# Variants of a minibinder against a Leviviricetes coat protein

The target is a coat protein from Leviviricetes.

Target sequence: MFSDTITFTDLHGTTDYTLTRINQDGYSSEYLLRQSTYDMRLTIKNISYTDKKSGVVYDRHTVQLTETTYAVAPATRNVVRKSYLVFEVAQGDTVASAVEVALGLANFCAASTGANLLKMANFES

Starting binder sequence: PSREEMRQYMLRVMRAQLEAQRKAGAKSAAVIIFTDDPPEDLENFDELFMSVLDEVWDEFKAQN

Here is the predicted structure of the unmutated complex.
């Protein structure tokens, strides 16, 4: 079970950001940090569905982080930054193997203090 | 960026990620999307993301 708080220690360099659970059901949790000039929201969702074409059951796991920086006059529009990670596990597959794929992609993104993310932001492929 | 530009962006990125994983022989797949300053409010953008995700996953599964 995820904790009632989740702390990000690497966001924006050196600042710790602690989000507190504000909503939960059997398959999802929502966490929030709300400040005067911004908020951060983390959503964790676990769902199952049946693929109509194959009849195979898939489990889909989603984590989403959203940062909203509030508008400062004369600006009228908030700045929103979103990151999603989603992976699926087919019925009968080994859960550990599926996690390794998701971990591999996440590690590629995190490597060398986000060097690969920076390359992508500079339109390298 | 317009809503349609963001949709095409996400389609392109998700298709590329899944194709690379398919070529590597992966039977389970993952997608990561990062976006800055989406053109709609948060709820509408999440719906766009999910619709693109579903479309691309369906394509991926149909080829397995």
């Amino acid at each position: 079970m995820f904790s009632d708080t989740i702390t990000f220690t690497d966001l924006h360099g050196t600042t710790d950001y602690t989000l507190t659970r504000i909503n939960q059901d059997g398959y999802s949790s929502e966490y929030l940090l709300r400040q005067s000039t911004y908020d951060m929201r983390l959503t964790i969702k676990n769902i199952s569905y049946t693929d109509k074409k194959s009849g195979v059951v898939y489990d889909r796991h989603t984590v989403q982080l959203t940062e909203t920086t509030y508008a400062v006059a004369p600006a009228t529009r908030n700045v929103v930054r979103k990151s999603y990670l989603v992976f699926e596990v087919a019925q009968g597959d080994t859960v550990a193997s599926a996690v390794e794929v998701a971990l591999g992609l996440a590690n590629f993104c995190a490597a060398s203090t986000g060097a690969n993310l920076l390359k992508m932001a500079n339109f390298e492929s | 960026p317009s809503r349609e530009e963001m949709r095409q962006y996400m389609l392109r990125v998700m298709r590329a990620q899944l194709e690379a994983q398919r070529k590597a022989g992966a039977k389970s797949a993952a997608v990561i999307i990062f976006t800055d300053d989406p053109p709609e409010d948060l709820e509408n953008f999440d719906e766009l993301f999910m619709s693109v995700l579903d479309e691309v996953w369906d394509e991926f599964k149909a080829q397995n």

All structures and effects described here come from computation, and none has been measured by experiment.

1. The change W57R, in the binder's second helix, is predicted to weaken binding. In the parent, which here is the starting design, W57 lies against target E88 and forms a hydrogen bond with it. Arginine might be expected to pair with that glutamate, but the mutant cannot be placed reliably on the target. A positive charge is apparently no substitute for an aromatic ring here, and W57 is kept.

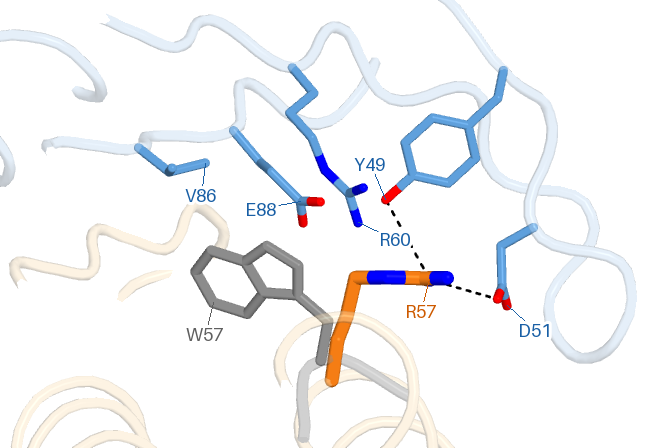
W57R near target R60, V86 and E88, with the old side chain in gray, the new one in orange and target residues in blue. Only one of the repeated predictions is pictured each time, with dashes for its possible hydrogen bonds; the text follows the consensus of the predictions, so the two can differ.

2. L42Q, in the loop before the binder's second helix, leaves predicted affinity about the same. Leucine rests against target V80, and glutamine keeps that contact, while binder A26 gains one with target V101. The position does not seem to need a fully hydrophobic side chain. The parent is unchanged.

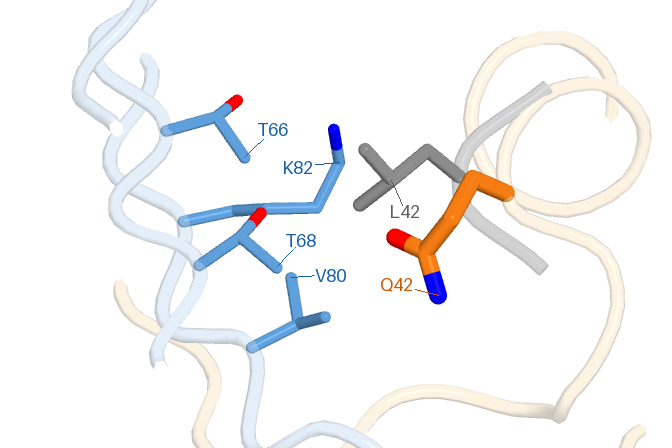
L42Q beside target T66, T68, V80 and K82.

3. The K61E mutant is predicted to bind more weakly. Near the end of the binder's second helix, K61 forms a hydrogen bond with target Y49, lies along target Y58 and makes a salt bridge with target E88. No dependable model of the mutant complex emerges, but reversing the charge probably turns attraction to target E88 into repulsion. K61 stays.

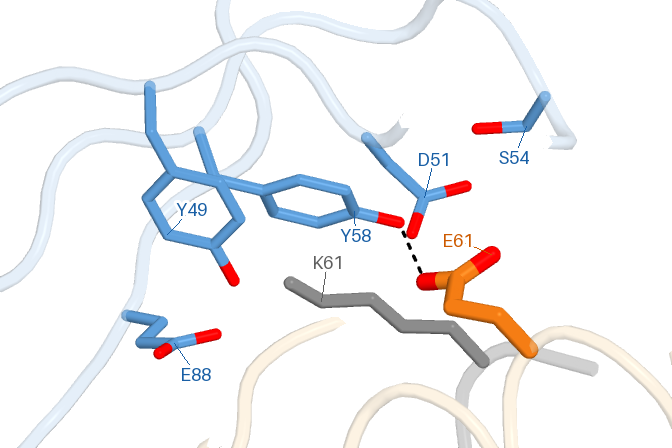
K61E among target Y49, D51, Y58 and E88.

4. With L42A, predicted affinity increases. The shortened loop side chain gives up its contact with target V80 and only grazes target K82, while binder W57 gains a contact with target F87. The local contacts do not explain the improvement, although a small residue may let the binder settle in a way that leucine and glutamine do not. This mutant becomes the parent.

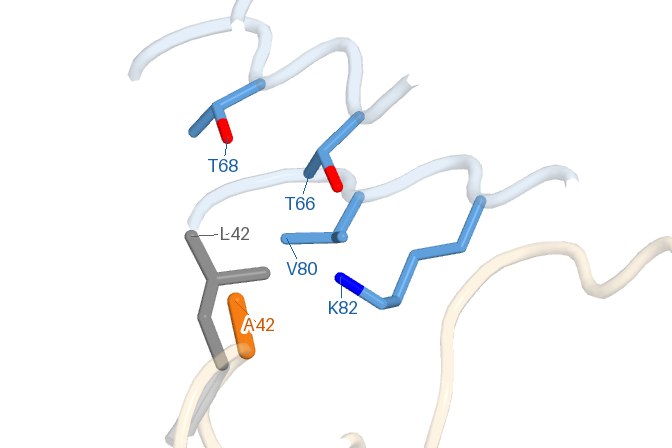
L42A beside target T66, T68, V80 and K82.

5. Together, F34R, F49M, D58N and K61Q are predicted to be very damaging. In the parent, F34 on the binder's strand sits against target S83, C109 and L117, and binder F49 covers target Y84 and V86. Binder D58 lies near the like-charged target D51, and binder K61 pairs with target E88. The mutant has no well-defined position on the target. Putting arginine into a largely nonpolar site is a plausible cause, as is losing the lysine's salt bridge, but the effects cannot be separated. None of the changes is kept.

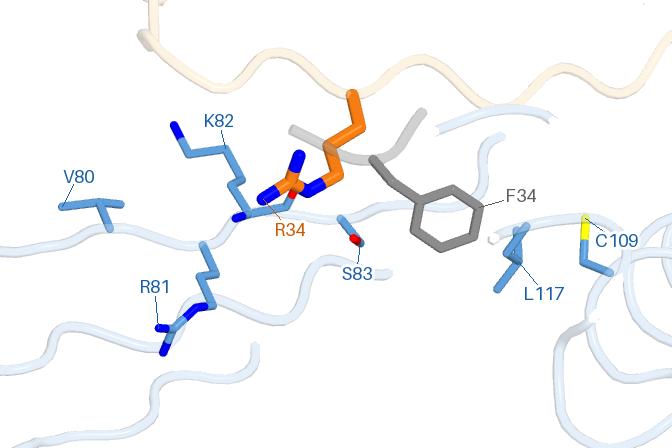
F34R with target S83, C109 and L117.

6. V31Y, on the binder's strand, lowers predicted affinity. V31 touches target V86 and forms a backbone hydrogen bond with it, part of the pairing that joins this strand to the target's sheet. How the mutant sits is uncertain. Tyrosine can make the same backbone bond, so the likelier difficulty is accommodating its bulky ring. The parent retains valine.

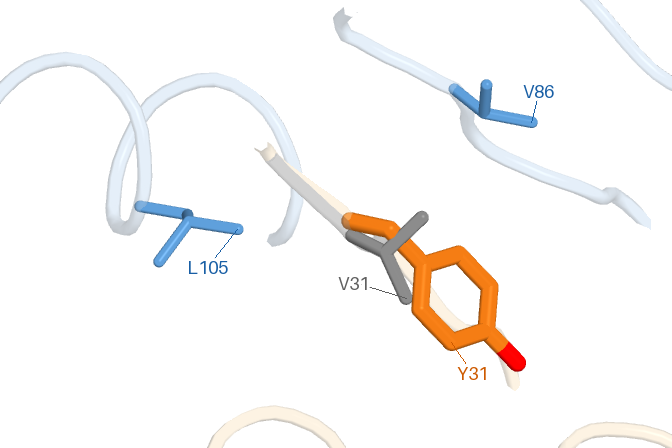
V31Y near target V86 and L105.

7. The mutant carrying A29P, I33Y, T35L and F45P is predicted to bind more tightly. Binder positions 29, 33 and 35 keep their backbone hydrogen bonds with target E88, Y84 and K82, respectively. Y33 lies against target Y84 as isoleucine did, and L35 adds packing against target K82, whose long aliphatic stem suits leucine. In the binder's second helix, P45 largely gives up the contacts that phenylalanine made with target K82 and Y84. Elsewhere, binder F34, D37 and E40 gain contacts with target M120, V79 and R77, while binder I32 and L53 lose those with target A106 and R60. No single change can be credited, and all four pass into the new parent.

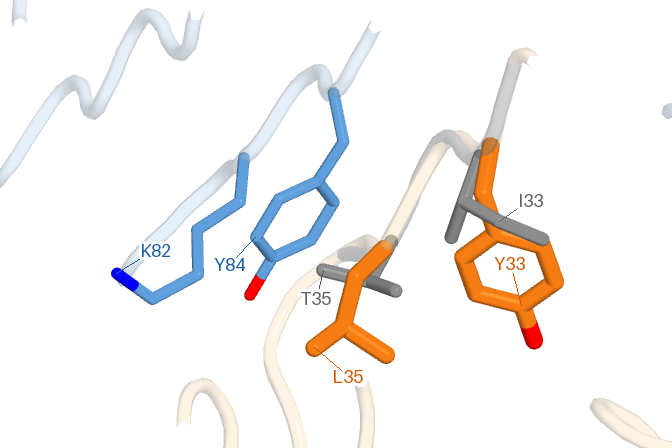
I33Y and T35L alongside target K82 and Y84.

8. Predicted affinity decreases with I32L. From the binder's strand, I32 reaches target L85, L105 and C109, a hydrophobic patch where sheet meets helix. Leucine touches the same residues, though binder F34 loses its contact with target M120. The contacts say little about the cause; isoleucine's β-branched shape may suit the strand or fit the patch better. I32 is retained.

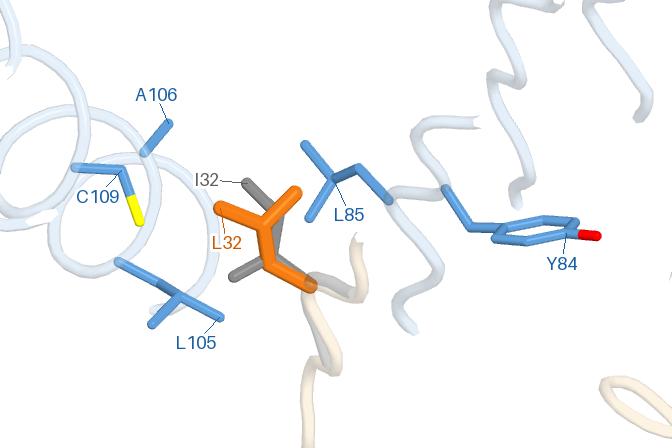
I32L with target L85, L105, A106 and C109.

9. The combination of K27R, A30L, E40D and F49I is predicted to weaken binding greatly. In the parent's loops, K27 touches target D93 and E40 forms a salt bridge with target R77. Binder A30 fits against target F87 and A102, and binder F49 against target Y84 and V86. The mutant yields no trustworthy bound structure. Leucine may be too large for the space around the alanine's methyl group, but this mutant does not isolate that effect. The parent stands.

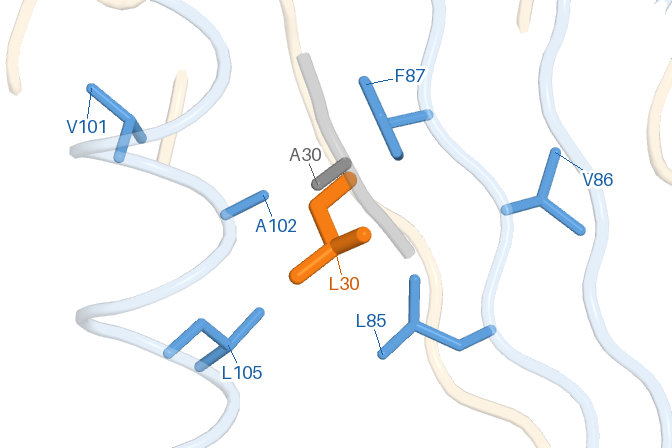
A30L among target F87, V101, A102 and L105.

10. With A30V, I32L, D46R and F49D, predicted affinity is much lower. Binder A30 and I32 normally face nonpolar residues of the target's sheet and helix, while binder D46 forms hydrogen bonds with target Q64 and Y84 and a salt bridge with target K82. The mutant's contacts cannot be assigned with confidence. Arginine would bring a like charge toward target K82, and aspartate at binder position 49 would put a charge where a ring covered target Y84 and V86. Any of the changes could contribute, and all are set aside.

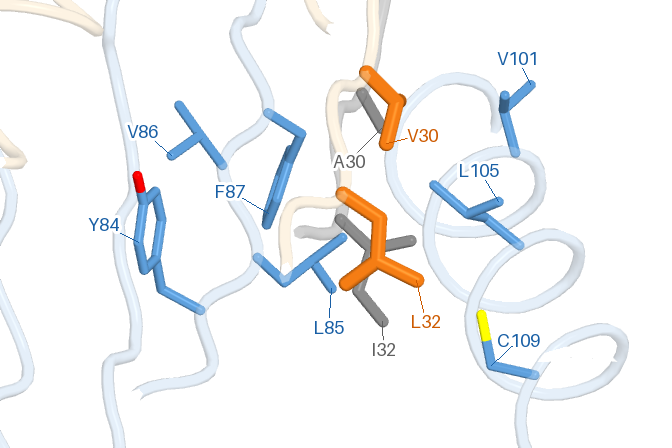
A30V and I32L with target L85, F87, V101, L105 and C109.

11. The mutant with A20E, S28D, I32V and W57F is predicted to bind far more weakly. In the parent, A20 has no consistent target contact, whereas S28 forms hydrogen bonds with target D93 and the backbone of target A90. Binder I32 occupies the hydrophobic patch, and binder W57 lies over target V86, F87 and E88. The mutant's placement is unresolved. Repulsion between the new aspartate and target D93 is one possible cause, but no change can be blamed individually. The parent is kept.

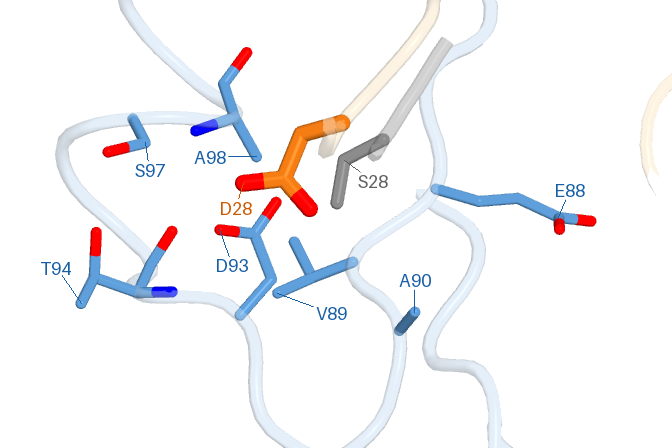
S28D, with the mutant laid onto the parent's pose, near target A90, D93 and A98.

12. A30V alone is predicted to be severely damaging. The methyl group of binder A30 is tucked between F87 on the target's strand and A102 on its helix, and with valine no convincing complex is obtained. The site probably lacks room for a branched side chain. This change could by itself account for mutant 10, and it supports the suspicion about leucine in mutant 9. Alanine stays.

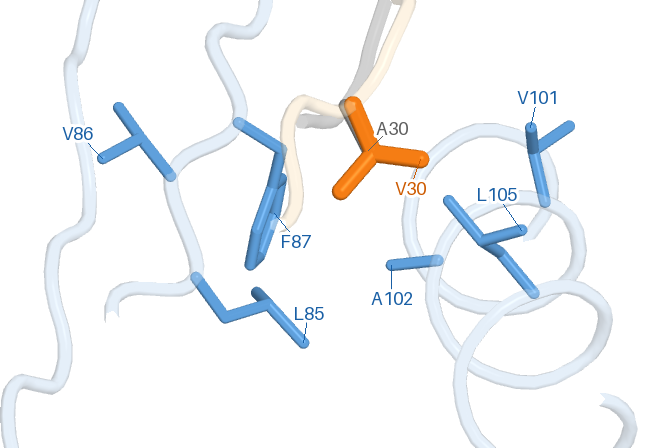
A30V among target F87, V101, A102 and L105.

13. Combining P29N, I32F, L35D and F49V sharply decreases predicted affinity. In the parent, P29 and L35 form backbone bonds with target E88 and K82, while I32 and F49 supply hydrophobic contacts. The mutant's binding mode is uncertain. Phenylalanine may crowd target L85, L105 and C109, aspartate is generally a poor strand former, and valine may cover less of target Y84 and V86. These possibilities cannot be distinguished, and nothing is carried forward.

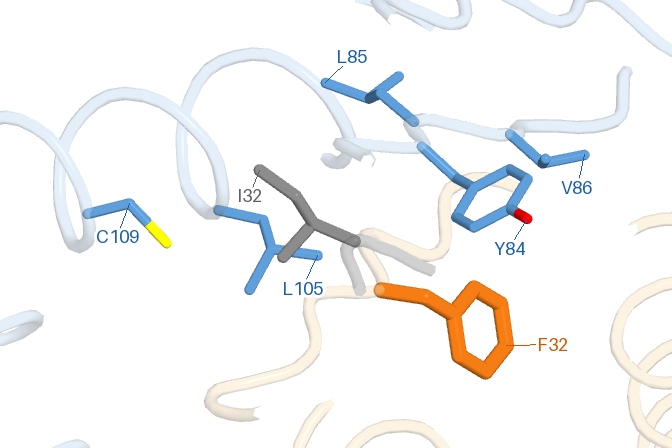
I32F, with the mutant superimposed on the parent's pose, near target L85, L105 and C109.

14. W57F alone is predicted to strengthen binding greatly. Phenylalanine still lies against target V86 and E88, but gives up tryptophan's hydrogen bond to target E88 and its contact with target F87. Binder Q17 and P29 gain packing against target L105 and E88, respectively, while binder F34 loses target M120. The smaller ring may let the binder seat better while preserving the aromatic surface that arginine lacked. The same change was present in mutant 11, showing how a group of changes can conceal an advantageous one. The W57F mutant becomes the parent.

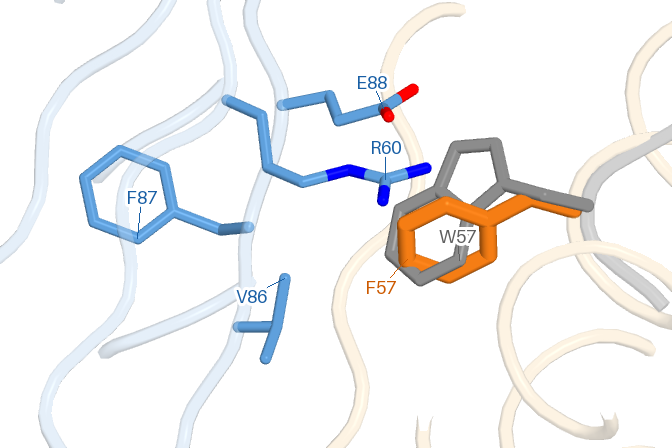
W57F beside target R60, V86, F87 and E88.

15. R12K, in the binder's first helix, is predicted to be tolerated, with little effect either way. Both arginine and lysine only brush target S125, so exchanging one long, positive side chain for another presumably disturbs little at this peripheral site. The parent keeps R12.

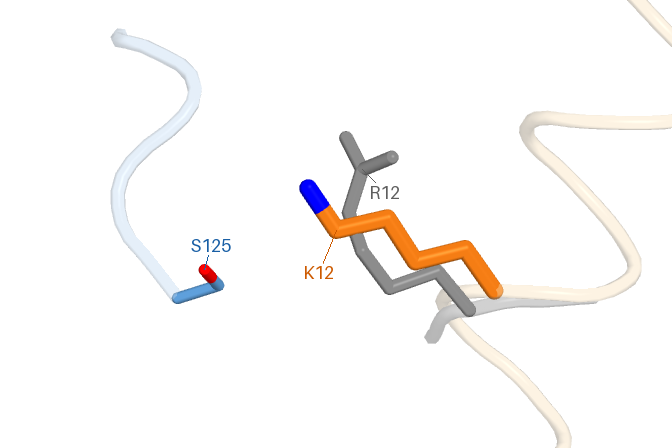
R12K near target S125.

16. For D46W, predicted affinity is lower. Tryptophan, projecting from the binder's second helix, rests against target Q64 and Y84, but the aspartate's hydrogen bonds to both are gone, along with its salt bridge to target K82. Contact from a large ring apparently cannot repay the loss of this polar network. D46 is retained.

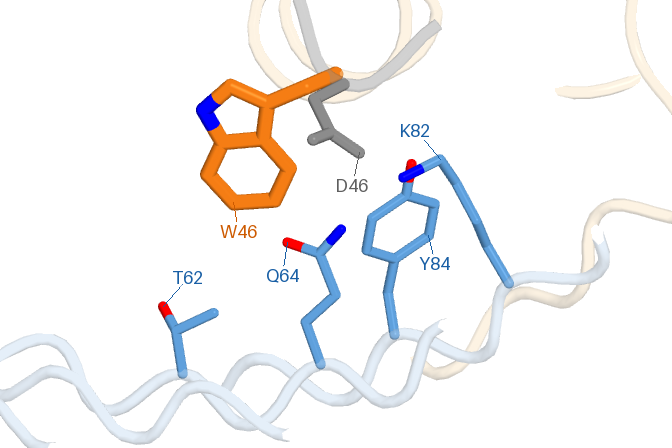
D46W with target T62, Q64, K82 and Y84.

17. The K61Y mutant is predicted to bind about as tightly as the parent. Tyrosine keeps the contact with target Y58 and replaces the salt bridge to target E88 with a hydrogen bond. The bond to target Y49 disappears, but so does a positive charge close to target R60, and binder I32 regains contact with target A106. Gains and losses seem to balance: unlike glutamate, both lysine and tyrosine can donate a hydrogen bond to target E88. The change is not adopted.

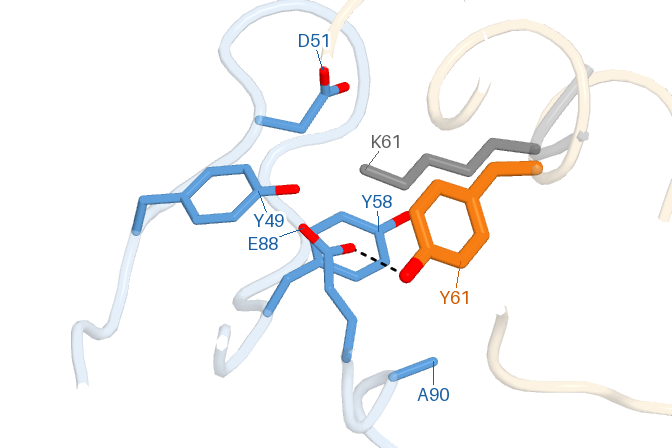
K61Y among target Y49, D51, Y58 and E88.

18. V31S makes no appreciable difference to predicted affinity. Serine preserves the backbone hydrogen bond with target V86. Taken with V31Y, this suggests that the position contributes mainly through its backbone and accepts a compact side chain, whether polar or nonpolar. Valine remains in the parent.

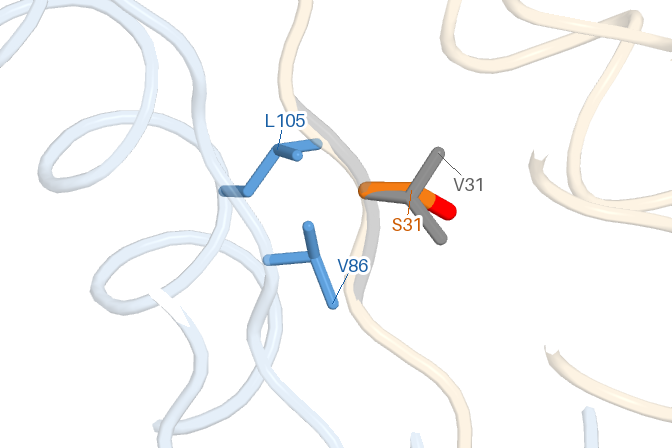
V31S near target V86 and L105.

19. E40D, in the loop after the binder's strand, is predicted to be neutral. In the present parent, glutamate lies against target R77, and the shorter aspartate forms a salt bridge with the same residue. Either acid seems adequate beside this arginine, perhaps because an ion pair in a loop competes with water and adds little. E40 is kept.

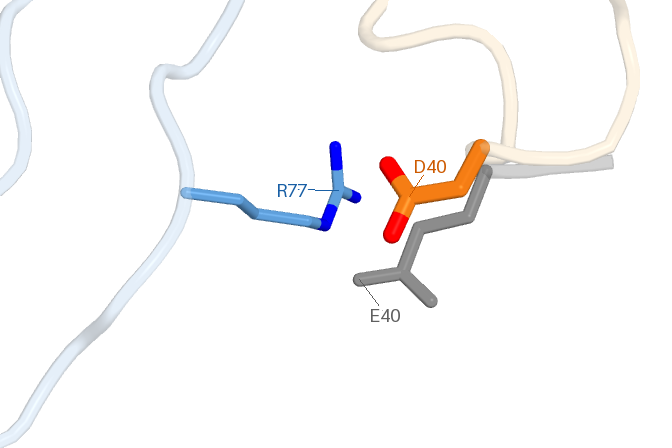
E40D beside target R77.

The best design overall is mutant 14, which differs from the start by A29P, I33Y, T35L, L42A, F45P and W57F. It is predicted to bind far more tightly than the starting design, and its interface is modelled with confidence.

Final binder sequence: PSREEMRQYMLRVMRAQLEAQRKAGAKSPAVIYFLDDPPEDAENPDELFMSVLDEVFDEFKAQN

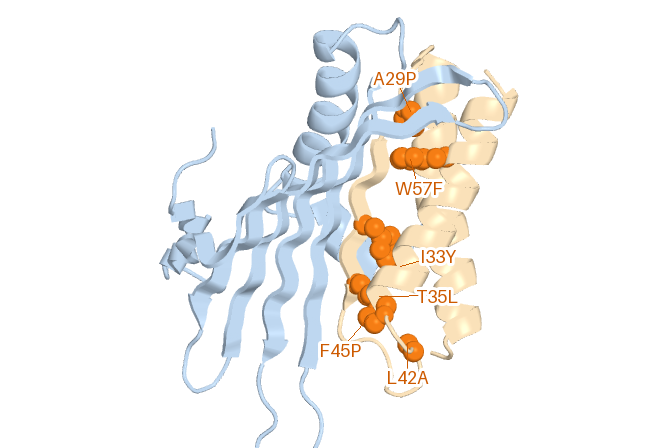
The whole final complex, with the target in pale blue, the binder in pale orange and side chains that differ from the start as orange spheres.

Against this target, the predictions favor a binder that extends the target's sheet, with binder positions 29, 31, 33, 35 and 37 forming backbone hydrogen bonds to target E88, V86, Y84, K82 and V80. The intervening side chains appear to need a close hydrophobic fit: alanine at 30 against target F87 and A102, and isoleucine at 32 against target L85, L105 and C109. Binder F34 continues this surface, although it is never changed alone. A compact residue suits binder position 31, alanine is preferred at 42, and P29, Y33, L35 and P45 are supported only as a group.

On the binder's second helix, the predictions favor phenylalanine at 57 over target V86 and E88, aspartate at 46 among target Q64, K82 and Y84, and lysine or tyrosine at 61 beside target Y58 and E88. Binder F49 seems worth keeping against target Y84 and V86, though the evidence comes only from combined changes. Conservative exchanges are tolerated at binder positions 12 and 40. The changes to avoid, as predicted, are enlarging A30, placing a bulky ring at 31 or 46, exchanging I32 even for leucine, and introducing arginine at 57 or a negative charge at 61.